The target is a DUF4314 domain-containing protein from Schlesneria, possibly a single domain of it: MARKKASGGLEGKRIRVRDGVTSPEFADVSFGGWTGVVTEVTGKPPSLKLVIEWDGETLGKMPRDYVTRCESQQLFYQMACLNEADVELLG

The starting binder is a nanobody (VHH): QVQLVQSGGGLVQAGGSLRLSCAASVRTFSELTLGWYRQAPGKQRELVADIDSDGDTDYADSGKGRFTISRDNAKNTVYLQMNRLKPEDTAVYYCHALSPYDVAIFAWGQGTQVTVSS

This is the structural model for those sequences.
């Protein structure tokens, strides 16, 4: 990964989204339990924002309605931005 | 809601240059981290370069030394200058904008094709 600055080493880490977290764009869509890899970090501790690329397991279970809604608004459903507090590290 | 409109791109011979542009429709442009990703057929979208609100830049190894990201806050525009292009640089290039304050501000441009012929 290209960025290592104020990320706290989070770029490249696998994460799982905590229960109760919803899409910032669609509050009715739950991201809880989704997994992916952090590709980019912005902000400053303790308020880091993480860009996450969803893994194949998450893409395979992703609600079709969410994908369609993303495409209709030119959002890239394969990635999302979440607060650091909304995820937990895996391994 | 942030809208990003890309321009530039196209077909170029190996060794040539292109400049990509991305204009943002947002009042807080100067606060955003802006960047470019690319996606070649059959591959995942990968970060190429980004530039934060302080003007600090970071580059993926694949374009380091050949690509330059820059921003013009007066024009709400981010640029990617790509020099000494190689066939391996062929991909759809996407700009993105990302707020350090608001997770809902993570937006993508429509994409532009860059094709580098040998």

Residues are numbered sequentially along each chain, without an antibody scheme. All structures and outcomes here are computed, and none has been tested by experiment.

The binder lays CDR3 residues L98, V103 and F106 across the target's strands, around V51 and C81. Its framework residues R45 and W108 rest against target F76, while Y37 and H96 hydrogen-bond to target E40. Every mutation is made in the binder, on the best design so far, which we call the incumbent.

## Design 1: D102→N

D102, in CDR3, only grazes target K49. True or false: with D102→N, the binder is no longer expected to bind as well as the starting design.

Prediction: True, it binds less well. No reliable pose emerges. So light a contact explains little, though a negative charge near the lysine may help.

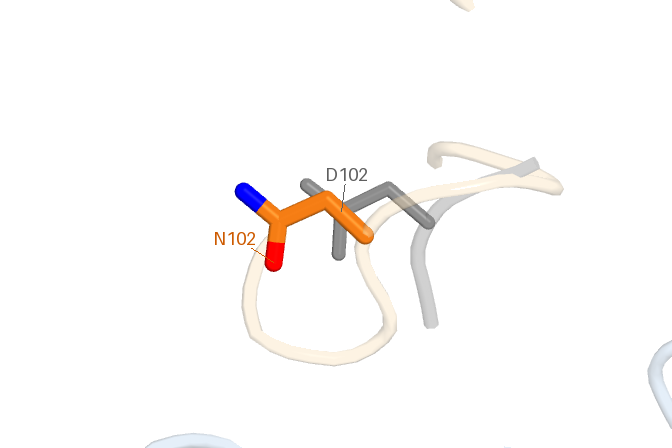
D102→N, with the old side chain gray and the new one orange; target residues, blue in these close-ups, are too distant to appear here. Here and below, any dashes link polar atoms that lie close in one sampled model; only those that persist from model to model count as bonds in the text.

## Design 2: F106→Q

F106, in CDR3, lies against target V51, M79, A80 and C81. What does F106→Q do to the interaction?

Prediction: It loosens it, and the binder's placement becomes uncertain. A polar amide is probably a poor substitute for a ring on this hydrophobic patch.

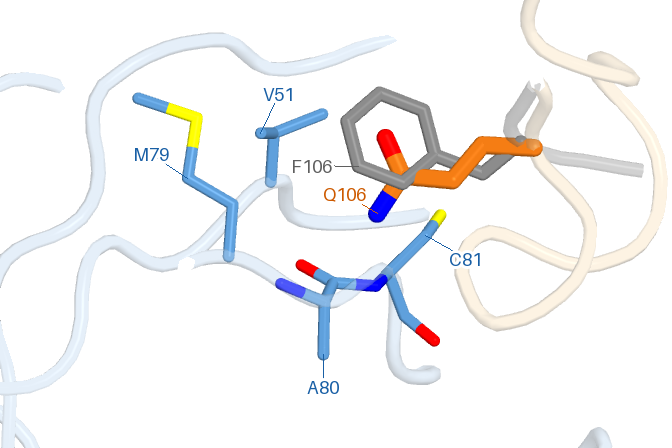
F106→Q, overlaid on the earlier pose, with target V51, M79, A80 and C81.

## Design 3: D50→N and F106→Y

D50, in CDR2, sits near the similarly charged target E40, and F106 covers the hydrophobic patch. Do D50→N and F106→Y together compromise recognition of the target?

Prediction: No, recognition improves, and this becomes the incumbent. N50 hydrogen-bonds to E40, plausibly turning repulsion into attraction. Y106 keeps V51, A80 and C81 but loses M79. This design alone cannot apportion the credit.

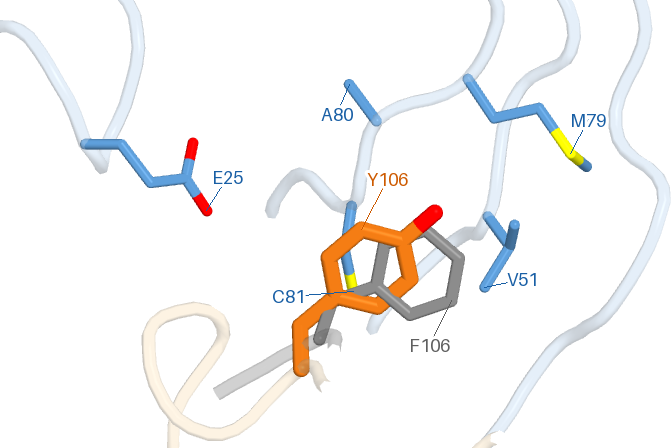
F106→Y with target E25, V51, M79, A80 and C81.

## Design 4: A104→S

A104, in CDR3, has no lasting contact with the target. How does predicted affinity change with A104→S?

Prediction: It rises, and S104 is carried forward. The serine brushes target P24 and binder P100 now meets target T42, although binder Y37 loses its hydrogen bond to target T39. The gain may come from a small shift of the loop.

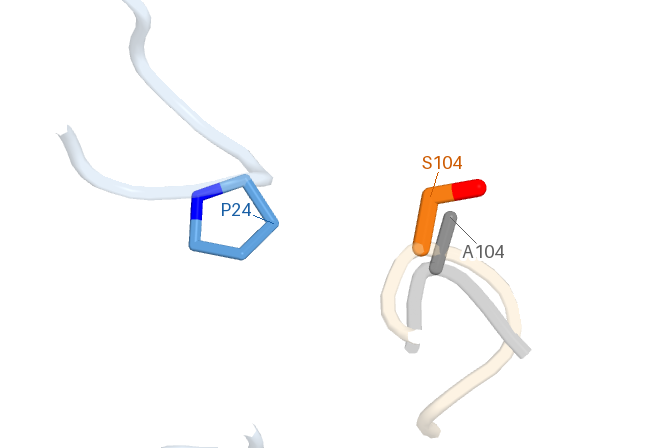
A104→S beside target P24.

## Design 5: D52→W and D58→Y

In CDR2, D52 forms a salt bridge with target K5, and D58 skims target M1. Identify the impact of D52→W and D58→Y on modelled binding strength.

Prediction: It decreases sharply, with no dependable pose. Losing the salt bridge or adding two bulky rings could be responsible, and the mutations cannot be separated here.

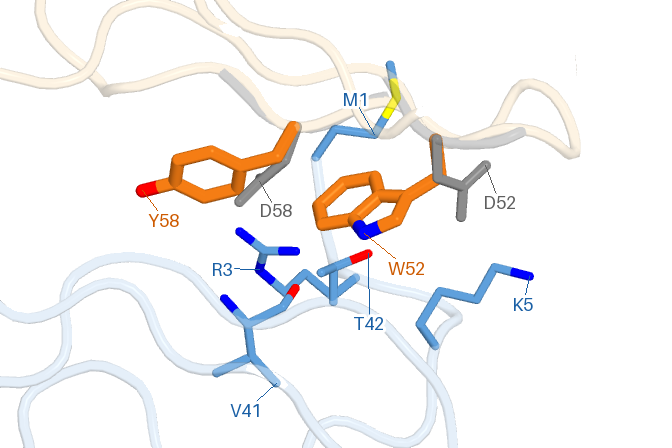
D52→W and D58→Y, overlaid on the earlier pose, with target M1, R3, K5, V41 and T42.

## Design 6: S99→K

S99, in CDR3, lightly touches target T42 and K49. True or false: with S99→K, predicted binding falls short of the incumbent's.

Prediction: True, by a wide margin. The binder finds no convincing placement. A long, positive side chain may crowd the loop or repel K49.

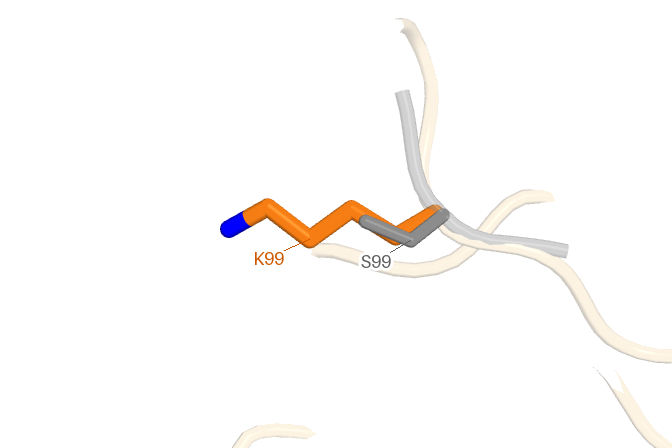
S99→K, overlaid on the earlier pose, with no target residue near enough to draw.

## Design 7: D54→T

D54, in CDR2, just reaches target K44. Say what D54→T does to the interaction.

Prediction: It loosens it greatly, leaving the pose in doubt. The faint contact hardly accounts for this, but threonine may forfeit a longer-range attraction to the lysine.

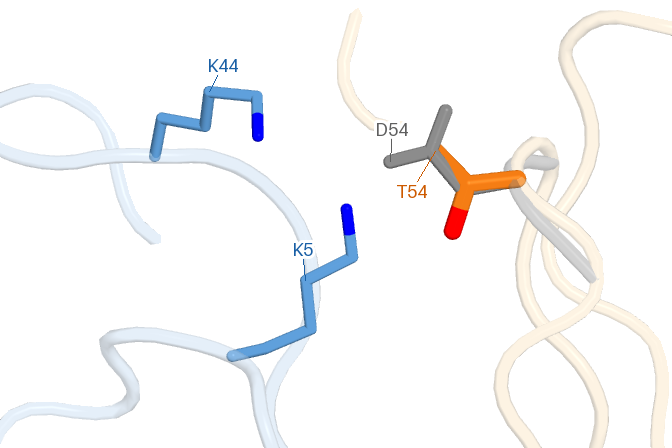
D54→T, overlaid on the earlier pose, with target K5 and K44.

## Design 8: L98→A

L98, in CDR3, presses against target T42. Does L98→A compromise recognition?

Prediction: Yes, severely, and no trustworthy pose remains. Alanine is still nonpolar but much shorter, so it probably leaves a gap over the target's strands.

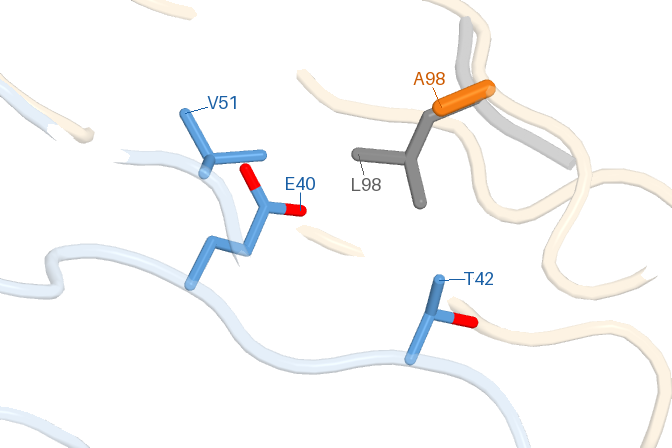
L98→A, overlaid on the earlier pose, with target E40, T42 and V51.

## Design 9: L98→S

Take the same leucine, resting on target T42. Describe the change in predicted affinity with L98→S.

Prediction: It falls steeply, again without a settled pose. A hydroxyl does no evident good, and both small replacements suggest that leucine's bulk matters.

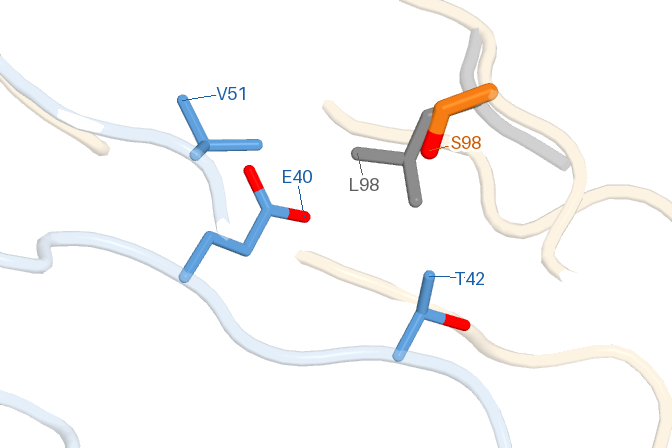
L98→S, overlaid on the earlier pose, with target E40, T42 and V51.

## Design 10: V103→W

V103, in CDR3, nestles among target P24, K49, C81, L82 and N83. What is the impact of V103→W on computed binding strength?

Prediction: It drops heavily. Tryptophan keeps K49 and N83 but loses P24, C81 and L82, and binder P100 leaves target T42. The ring seems too large to enter the hollow that valine fills.

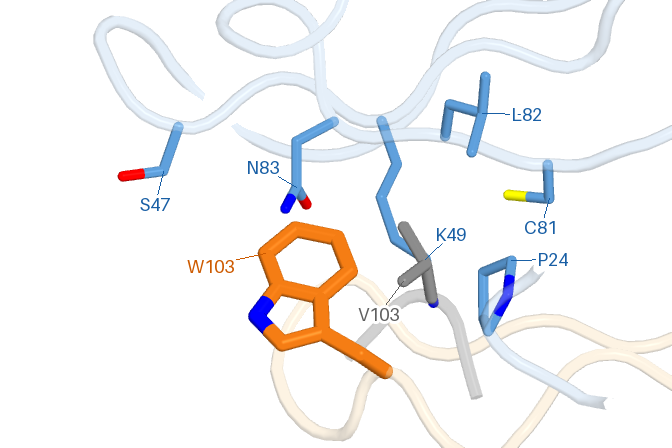
V103→W with target P24, S47, K49, C81, L82 and N83.

## Design 11: Y106→F

The incumbent's Y106 contacts target V51, A80 and C81. True or false: after Y106→F, the binder is expected to bind less well.

Prediction: False; it binds better, and this becomes the incumbent. F106 regains M79, and binder D54 forms a salt bridge with target K44. The patch apparently prefers a ring without a hydroxyl, which suggests that D50→N supplied the gain in design 3.

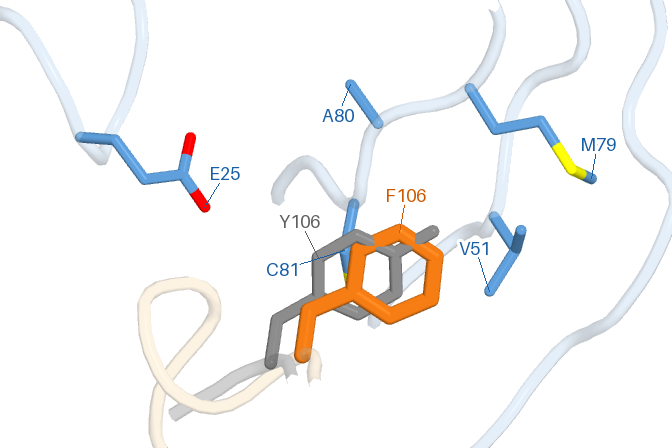
Y106→F with target E25, V51, M79, A80 and C81.

## Design 12: H96→R

H96, at the base of CDR3, hydrogen-bonds to target E40. What does H96→R do to the interaction?

Prediction: It tightens it, and R96 joins the incumbent. Arginine forms a salt bridge with E40, binder L98 reaches target C81, and the backbone of binder W108 hydrogen-bonds to target Q74. Hydrogen bonds to target T39 and T42 disappear, but the charge pairing likely outweighs them.

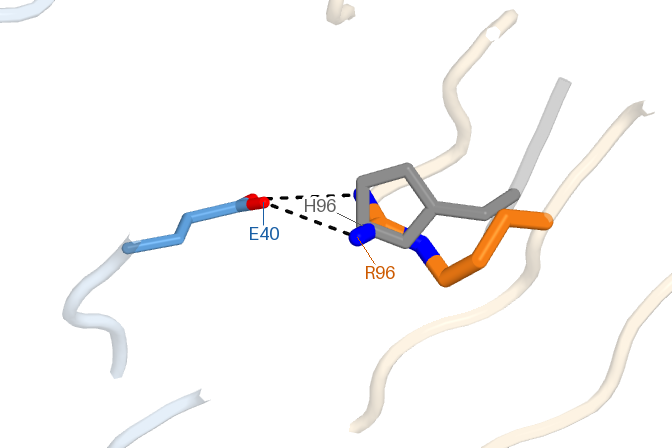
H96→R beside target E40.

## Design 13: S104→M

S104 makes glancing contact with target P24 and E25. Does S104→M compromise recognition?

Prediction: Yes, recognition suffers. Methionine settles against P24, yet the added packing brings no net benefit. Since serine also outdoes alanine, this spot near E25 may suit a small polar group.

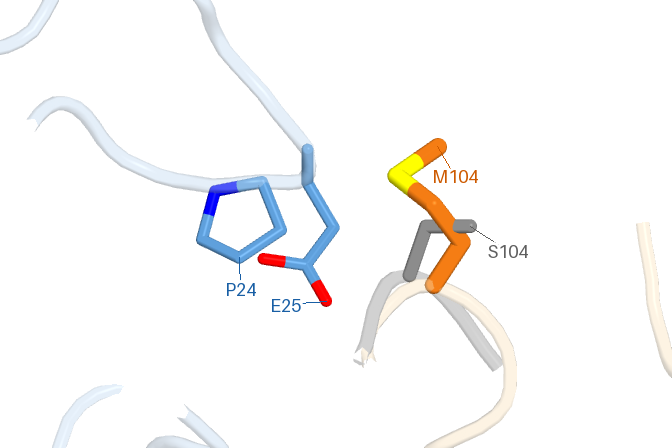
S104→M with target P24 and E25.

## Design 14: D58→N and L98→R

D58 brushes target M1, A2 and R3, while L98 now lies against target E40, T42, V51 and C81. How does predicted affinity respond to D58→N and L98→R?

Prediction: It falls a long way, and the pose becomes unreliable. Given the other substitutions at 98, arginine in this snug site is the likelier cause, though neither mutation is tested alone.

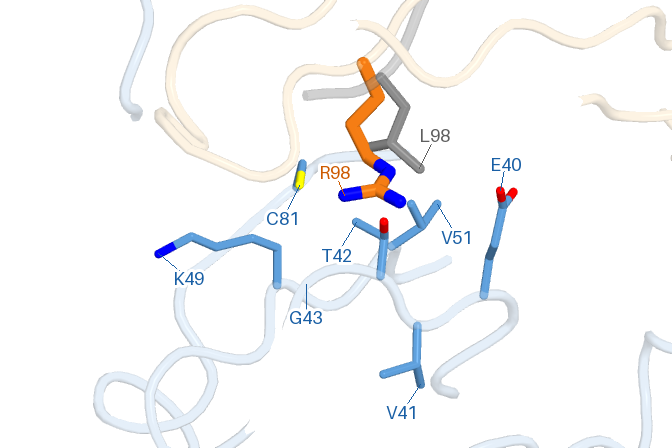
L98→R, overlaid on the earlier pose, with nearby target residues including E40, T42, V51 and C81.

## Design 15: D58→L

D58, in CDR2, has only a light hold on target M1, A2 and R3. Identify the impact of D58→L on modelled binding strength.

Prediction: It is essentially unaffected, and the incumbent stays. Leucine makes no persistent contact, so this touch on the target's N-terminus appears dispensable. That casts more suspicion on the other mutations in designs 5 and 14.

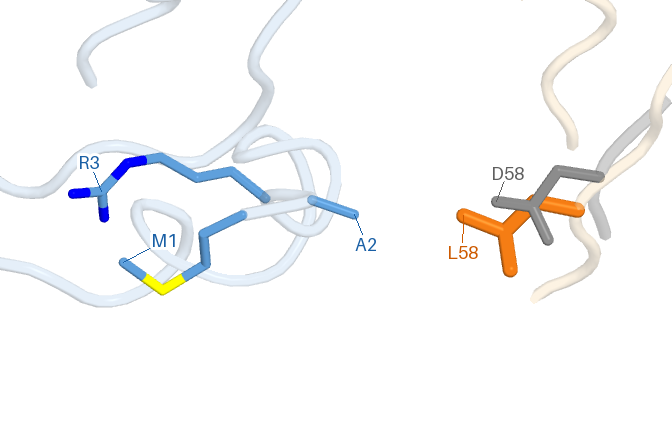
D58→L with target M1, A2 and R3.

## Design 16: D102→L

D102 still sits at the edge of target K49. True or false: with D102→L, predicted binding no longer matches the incumbent's.

Prediction: True, it is far weaker. Leucine also grazes K49, but binder L98 loses target E40 and V51, and binder V103 loses target C81. With asparagine also unfavorable, aspartate may help position the loop, perhaps through its charge.

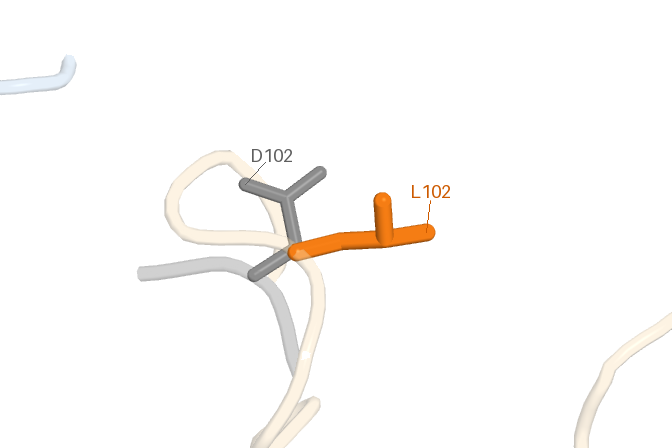
D102→L, with no target residue close enough to show.

## Design 17: V103→S

V103 remains tucked among target P24, K49, C81, L82 and N83. Say what V103→S does to the interaction.

Prediction: It loosens it greatly. Serine keeps P24 and hydrogen-bonds to K49 but gives up C81, L82 and N83, while binder L98 slips from target E40 and V51. One polar bond apparently cannot replace valine's close fit.

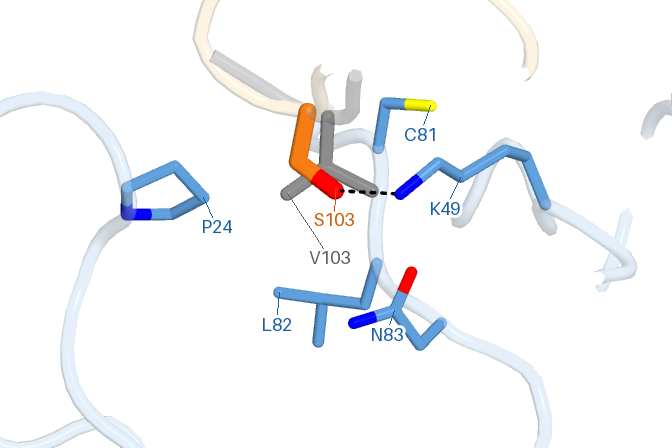
V103→S with target P24, K49, C81, L82 and N83.

## What this target wants

The best overall is design 12, which carries D50→N, H96→R and A104→S: QVQLVQSGGGLVQAGGSLRLSCAASVRTFSELTLGWYRQAPGKQRELVANIDSDGDTDYADSGKGRFTISRDNAKNTVYLQMNRLKPEDTAVYYCRALSPYDVSIFAWGQGTQVTVSS

It is predicted to bind far better than the starting design, with a confidently modelled interface.

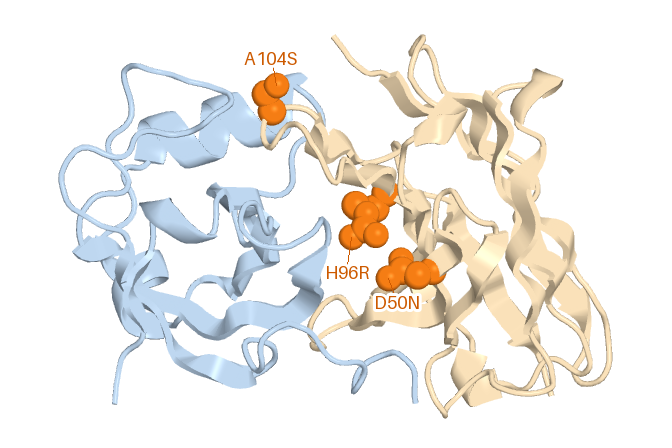
The final complex, with the target pale blue, the binder pale orange and side chains that differ from the start as orange spheres.

The predictions favor a closely fitted hydrophobic core in CDR3: leucine at 98 over target T42, V51 and C81, valine at 103 between target P24 and C81, and phenylalanine at 106 on target V51 and M79. Framework residues Y37, R45 and W108, never varied here, extend the contact over target F76 and M79.

Around target E40, they favor a neutral hydrogen-bond donor at binder position 50 and a positive charge at 96. At the margins, they favor serine at 99 and 104 and keeping the aspartates at 54 and 102, and probably 52. Position 58 tolerates leucine.

They argue against shrinking 98, putting a much larger or a small polar residue at 103, adding polarity at 106, and placing an acid beside target E40 or a lysine near target K49.